# Mutations in a minibinder against a putative Corynebacterium acetyltransferase

The target is a putative acetyltransferase from Corynebacterium.

Target sequence: MTRDDYPDVARIHQAGLNTGNGAYEASPVTWEEFVDKKIPELCFVAEDEGTILGWVALMPFYHRPSLTGFLEDSIYIDPAASGRGVGTALLEHSAAKAKEWGAWTITGWIFEDNSASQALHAKAGFRKVGTLQRHGWMDYGPWSDRYRQCAIYEKLL

Starting binder sequence: GLIYRSNADDPLLVIKFLYKQARLDAENPIVKKNMKKARKHLGLTIEEFGDIMLEEFGATEEEYQEYKKILEE

Nothing here was measured: all structures and effects on binding are a model's predictions.

## Design 1: Y4F

Y4F removes the hydroxyl from Tyr4, on the binder's strand, which lies against target Ala46, Ala89, Leu90 and His93. Incorporating it is predicted to boost affinity. Phe4 keeps the same neighbours, and this largely nonpolar patch probably suits a ring with no hydroxyl to bury. Elsewhere, binder Asn7 gains a hydrogen bond to the target's Met1 backbone, and binder Phe17 reaches target Trp101. Y4F is carried forward.

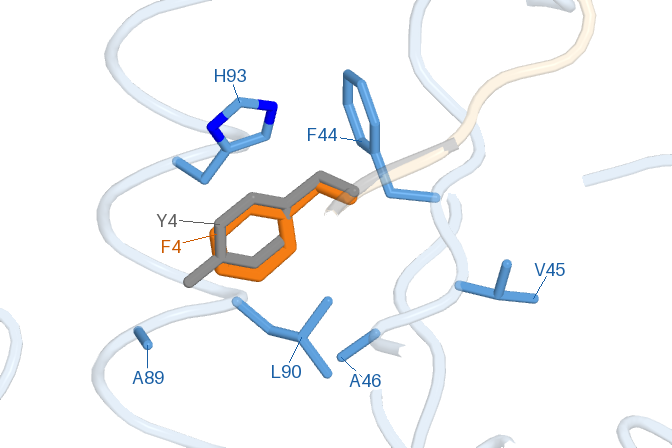
Y4F, with the old side chain in gray, the new one in orange and target residues, including Ala46, Ala89, Leu90 and His93, in blue. These views use one predicted model apiece and draw its polar contacts as dashes; a bond that most other predictions lack is treated as absent in the text.

## Design 2: K37R

Lys37, in the binder's second helix, hydrogen-bonds to the backbone of target Glu100. With K37R, the modelled complex is likely about as tight as with the best design so far. Arginine forms a salt bridge with Glu100 instead, apparently an even trade, and Lys37 stays.

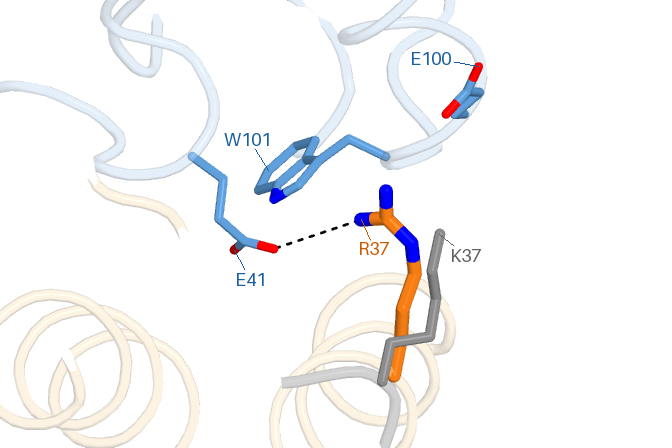
K37R with target Glu41, Glu100 and Trp101.

## Design 3: F4I

F4I replaces the binder ring that covers target Ala46, Ala89, Leu90 and His93. The predicted effect is reduced binding. Isoleucine reaches all these residues and target Phe44, but binder Asn7 loses its backbone hydrogen bond and packing with target Pro40. A side chain branched close to the backbone may fit awkwardly and shift the following loop. Phe4 stays.

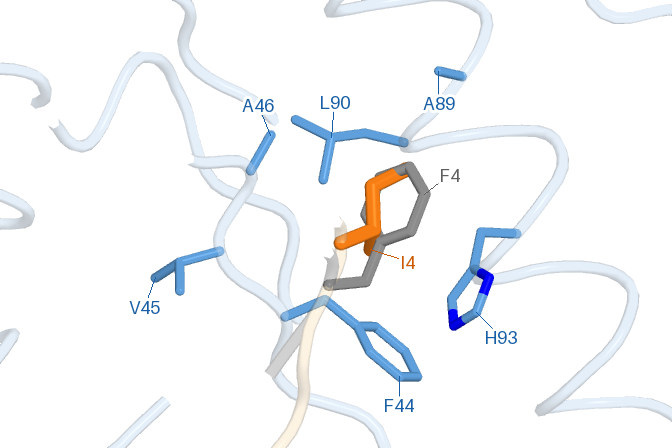
F4I with target Phe44, Ala46, Leu90 and His93.

## Design 4: R5F

Arg5, on the binder's strand, forms salt bridges with target Asp5 and Glu47 and backbone hydrogen bonds with target Met1 and Val45. For R5F, the prediction is far worse binding. Phenylalanine preserves the backbone bonds and rests against Val45 and Glu47, but the salt bridges disappear. Leaving these acidic residues without a positive partner is the likely cost, and Arg5 is retained.

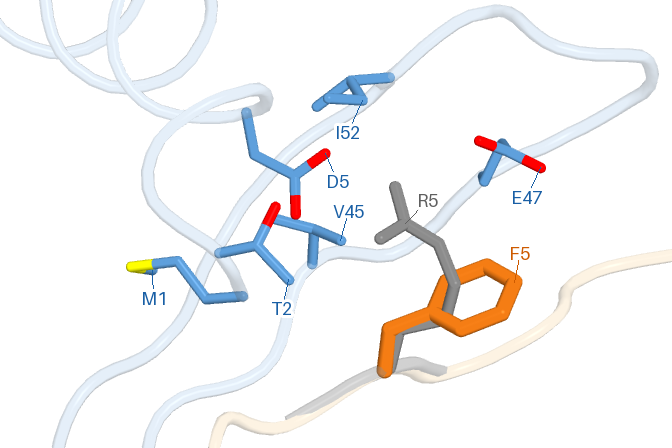
R5F with target Asp5, Val45 and Glu47.

## Design 5: N7Y/Q21I/N28H

Binder loop residue Asn7 hydrogen-bonds to the backbone of target Met1, Thr2 and Pro40. Binder Gln21 grazes target Pro60 and Thr68, while binder Asn28 hydrogen-bonds to target Pro65 and Thr68. Given N7Y/Q21I/N28H, the model expects diminished binding.

Tyr7 reaches target Trp31, Val35 and Cys43 but gives up the bonds to Thr2 and Pro40. Ile21 only brushes target Trp101, and His28 loses the Thr68 hydrogen bond. Binder Leu13 and Lys37 also lose contacts with target Pro40 and Glu100, respectively. The tyrosine may crowd the loop, though no mutation is isolated. None is kept.

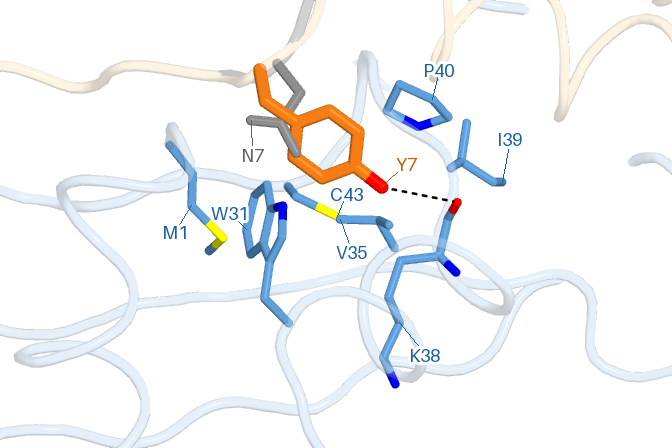
N7Y with target Met1, Trp31, Val35, Pro40 and Cys43.

## Design 6: L2A

L2A shortens binder Leu2, which sits just before the strand in marginal contact with target Ala46, Glu47, Leu53 and Ala89. Incorporating it is expected to reduce affinity. Ala2 only skims target Glu47, Asp48 and Leu53. Leucine may provide useful nonpolar cover, although such light contacts explain the result poorly. Leu2 stays.

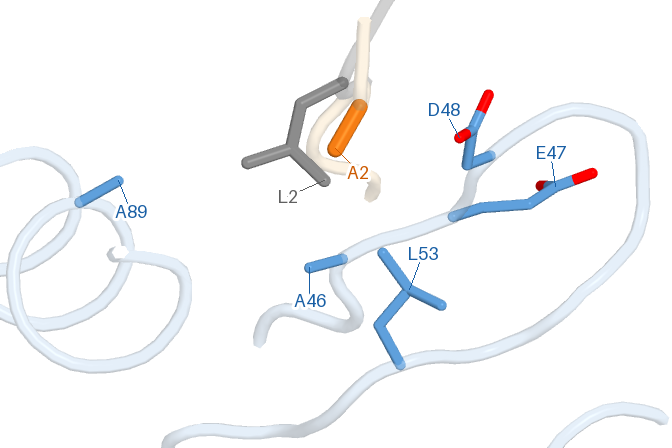
L2A with target Ala46, Glu47, Leu53 and Ala89.

## Design 7: F4T

F4T puts a small polar residue where binder Phe4 meets target Ala46, Ala89, Leu90 and His93. The modelled complex is likely far looser than with the best design so far. Threonine loses the whole patch and makes only slight contact with target Val45, presumably because it is too short to fill the space. The mutation is dropped.

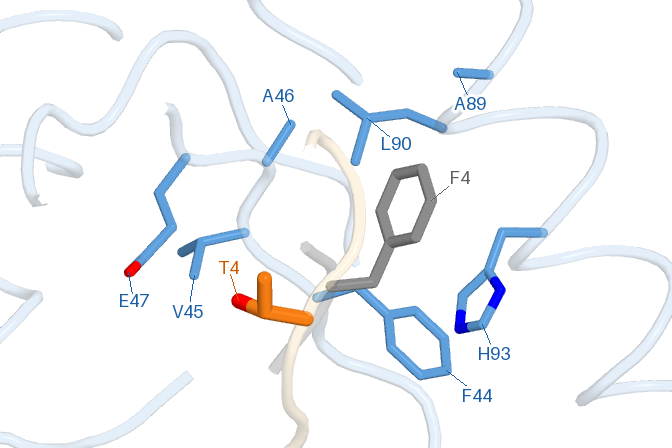
F4T with target Val45, Ala46, Leu90 and His93.

## Design 8: N34R

Asn34, in the binder's second helix, lies against target Trp101 and hydrogen-bonds to its backbone. The predicted effect of N34R on binding is negligible. Arginine adds hydrogen bonds to target Thr68 and Gly102, but binder Asn28 loses its hold on target Pro65 and Thr68. The gains and losses may cancel, and Asn34 stays.

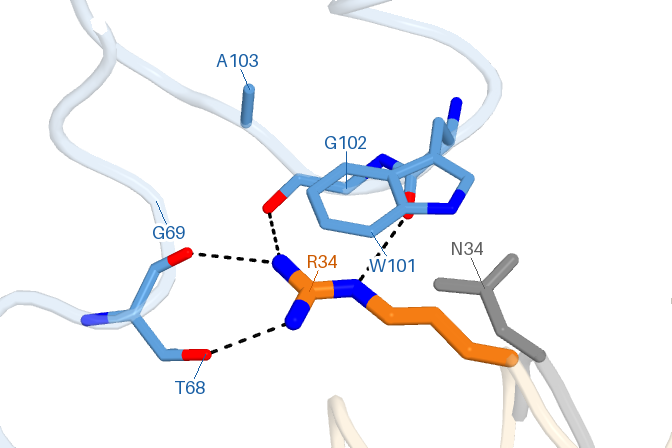
N34R with target Thr68, Trp101 and Gly102.

## Design 9: N7G

N7G removes the side chain of binder Asn7, which touches target Met1 and Pro40 and hydrogen-bonds to the backbone of target Met1 and Thr2. The prediction is better binding. Gly7 bonds backbone to backbone with Met1 and Pro40, and binder Ser6 gains contact with target Glu41. Glycine's conformational freedom may let the loop settle more comfortably. N7G joins Y4F in the best design so far.

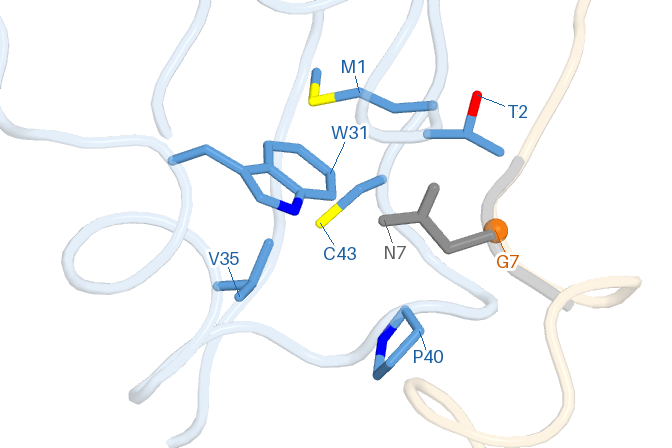
N7G with target Met1, Thr2 and Pro40.

## Design 10: I3T

Ile3, on the binder's strand, pairs with target Glu47 through the backbone. Given I3T, the model expects essentially unaltered binding. Threonine adds a hydrogen bond to the Glu47 backbone, while binder Gly7 loses its bond to target Met1, possibly offsetting the gain. Ile3 is retained.

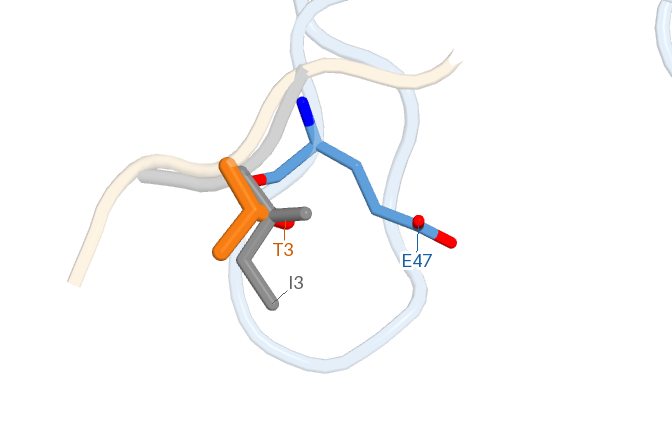
I3T with target Glu47.

## Design 11: Y19H

Tyr19, in the binder's first helix, has no persistent contact with the target. Incorporating Y19H is predicted to leave affinity about the same. Histidine also stays clear of the target, which probably explains the result, although the bond from binder Gly7 to target Met1 is again lost. Tyr19 stays.

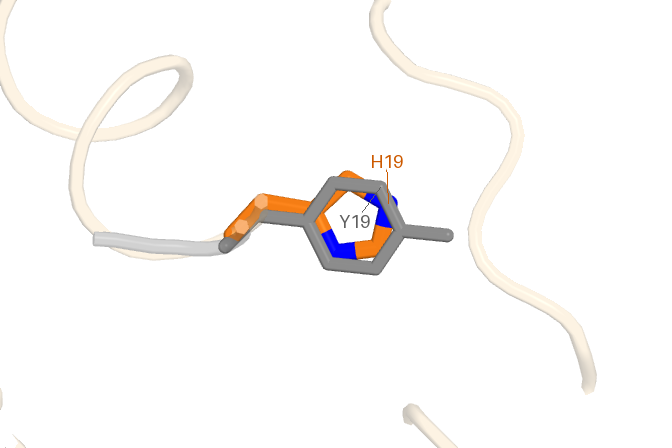
Y19H, with no target residue near enough to be drawn.

## Design 12: Q21L/K33L/G50L

These mutations fall in the binder's first, second and third helices. Gln21 lightly touches target Pro60, His63 and Thr68, Lys33 hydrogen-bonds to the backbone of target Glu100, and Gly50 makes no lasting contact. With Q21L/K33L/G50L, the modelled complex is likely tighter than with the best design so far.

Leu21 now rests against target Trp101, Leu33 gives up the Glu100 bond, and Leu50 remains off the interface. Binder Asn28 loses its packing against target Thr68. Nonpolar contact with Trp101 could explain the gain, as could a steadier helix once glycine is replaced, but the effects cannot be separated. All three are carried forward.

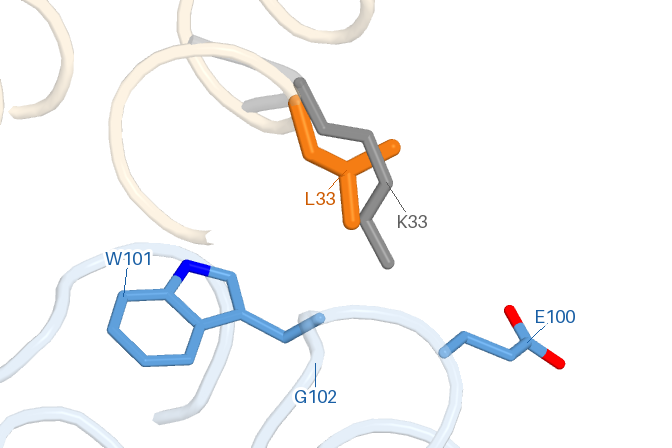
K33L with target Glu100, Trp101 and Gly102.

## Design 13: A8R

Binder loop residue Ala8 sits against target Glu41. A8R is predicted to do little to binding. Arginine keeps that contact but forms no salt bridge, which suggests that placing opposite charges nearby is not enough. Ala8 stays.

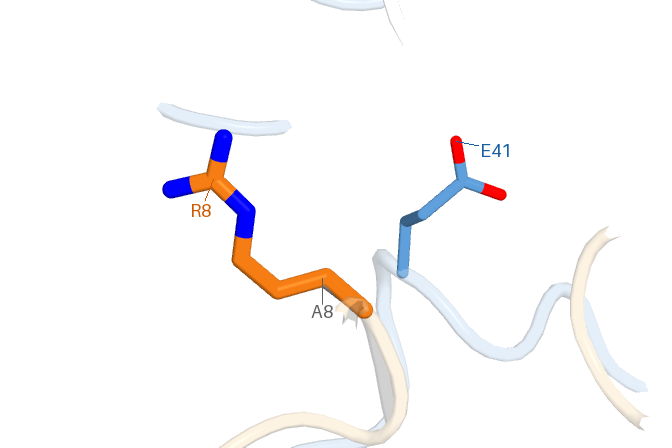
A8R with target Glu41.

## Design 14: L33Q

Binder Leu33 makes only glancing contact with target Glu100, Trp101 and Gly102. For L33Q, the prediction is no real difference. Glutamine has no sustained target contact, so leucine's light touch probably contributes little. The mutation is not adopted.

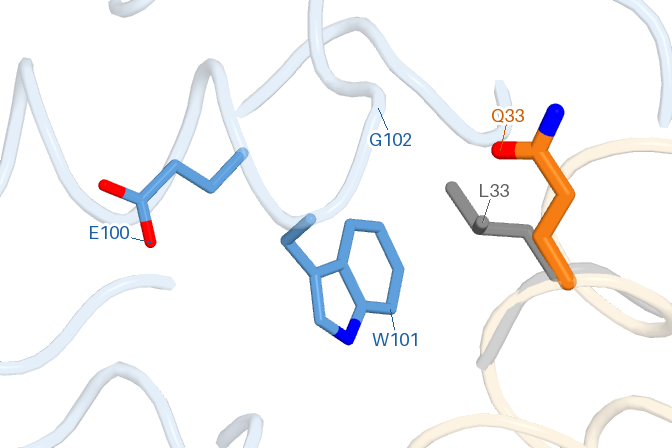
L33Q with target Glu100, Trp101 and Gly102.

## Design 15: L2A/S6T/L33V

Binder Leu2 now lies against target Ala46. Binder Ser6, just after the strand, bonds to the backbone of target Met1 and touches target Glu41 and Phe44, while binder Leu33 remains peripheral. Given L2A/S6T/L33V, the model expects greatly diminished binding.

Ala2 loses Ala46 and Val33 has no stable contact, whereas Thr6 gains hydrogen bonds to the backbone of target Pro40, Glu41 and Cys43. L2A was unfavorable alone and probably contributes. Threonine might also strain the loop, but the contacts do not explain the size of the loss. The set is dropped.

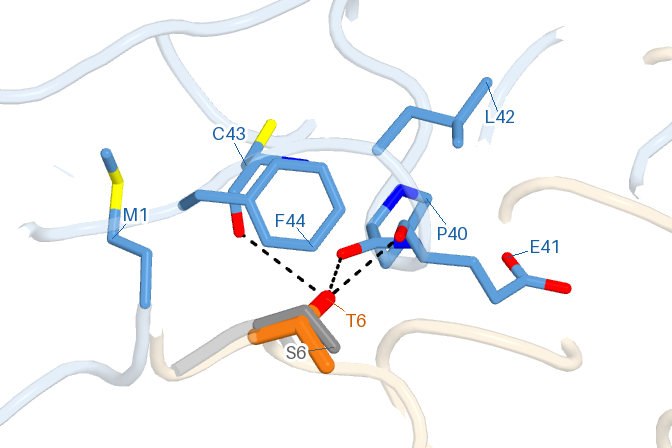
S6T with target Met1, Pro40, Glu41, Cys43 and Phe44.

## Design 16: G1P/G7N/F17Y

Binder Gly1 skims target Glu47, Asp48 and Glu49, and binder Gly7 bonds to the backbone of target Pro40. Phe17, in the binder's first helix, nestles against target Lys38, Ile39, Pro40 and Pro60. Incorporating G1P/G7N/F17Y is predicted to reduce affinity.

Pro1 stays marginal, Asn7 regains contacts with target Met1, and Tyr17 loses Lys38 and Pro60. Binder Ser6 no longer lies against target Glu41. Reversing the favorable N7G and adding a hydroxyl to a well-packed ring could both contribute. None is kept.

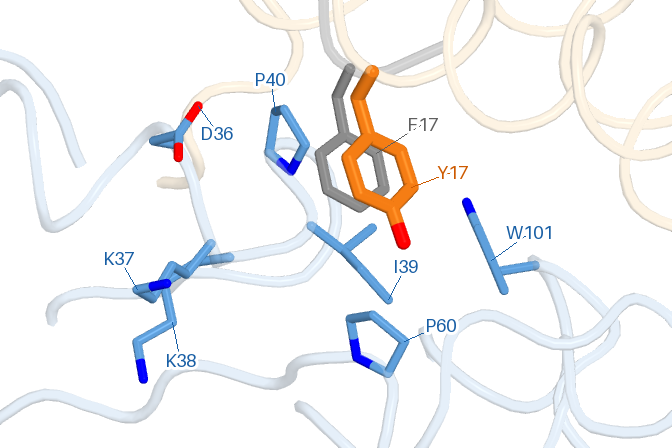
F17Y with target Lys38, Ile39, Pro40 and Pro60.

## Design 17: F4L

F4L places an aliphatic side chain where binder Phe4 contacts target Ala46, Ala89, Leu90 and His93. The modelled complex is likely about as tight as with the best design so far. Leucine retains all but Ala89, suggesting that nonpolar bulk can replace the ring if it branches farther from the backbone than isoleucine does. Phe4 stays.

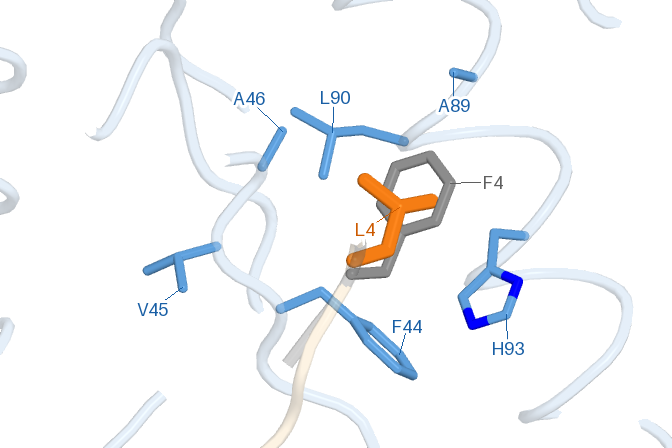
F4L with target Ala46, Ala89, Leu90 and His93.

## Y4F/N7G/Q21L/K33L/G50L and the target's preferences

Design 12 is the best overall. It carries Y4F/N7G/Q21L/K33L/G50L and is predicted to bind far better than the starting binder, with a confidently modelled interface.

Final binder sequence: GLIFRSGADDPLLVIKFLYKLARLDAENPIVKLNMKKARKHLGLTIEEFLDIMLEEFGATEEEYQEYKKILEE

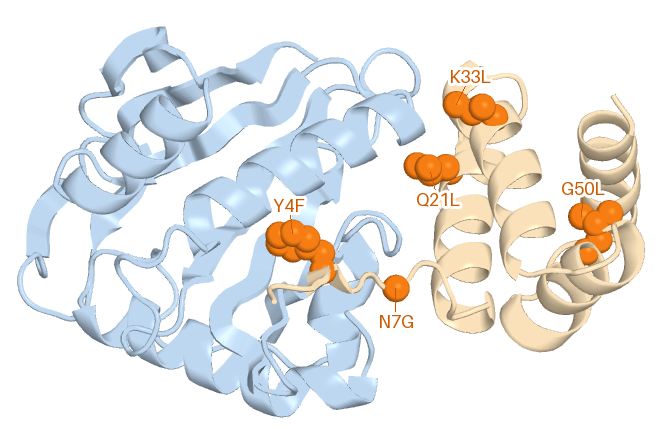
The whole final complex, with the target in pale blue, the binder in pale orange and side chains that differ from the start as orange spheres.

The predictions favor a binder strand that pairs with the target backbone at Val45 and Glu47. Binder position 4 needs a large nonpolar side chain for the patch around target Leu90: phenylalanine or leucine serves, tyrosine and isoleucine do less well, and threonine does far worse. Position 5 favors arginine, bridging target Asp5 and Glu47. On either side of the strand, the model prefers leucine to alanine at position 2 and glycine to asparagine at position 7.

In the helices, binder Leu13 and Phe17 cover the region around target Pro40, binder Lys20 pairs with target Asp36, and binder Leu21 and Ile30 meet target Trp101, although none was varied alone. The single mutations tried at binder positions 3, 8, 19, 33, 34 and 37 make little predicted difference, even when they add polar contacts. The predictions argue most strongly against a small polar residue at position 4 and against exchanging the charge at position 5 for a nonpolar ring.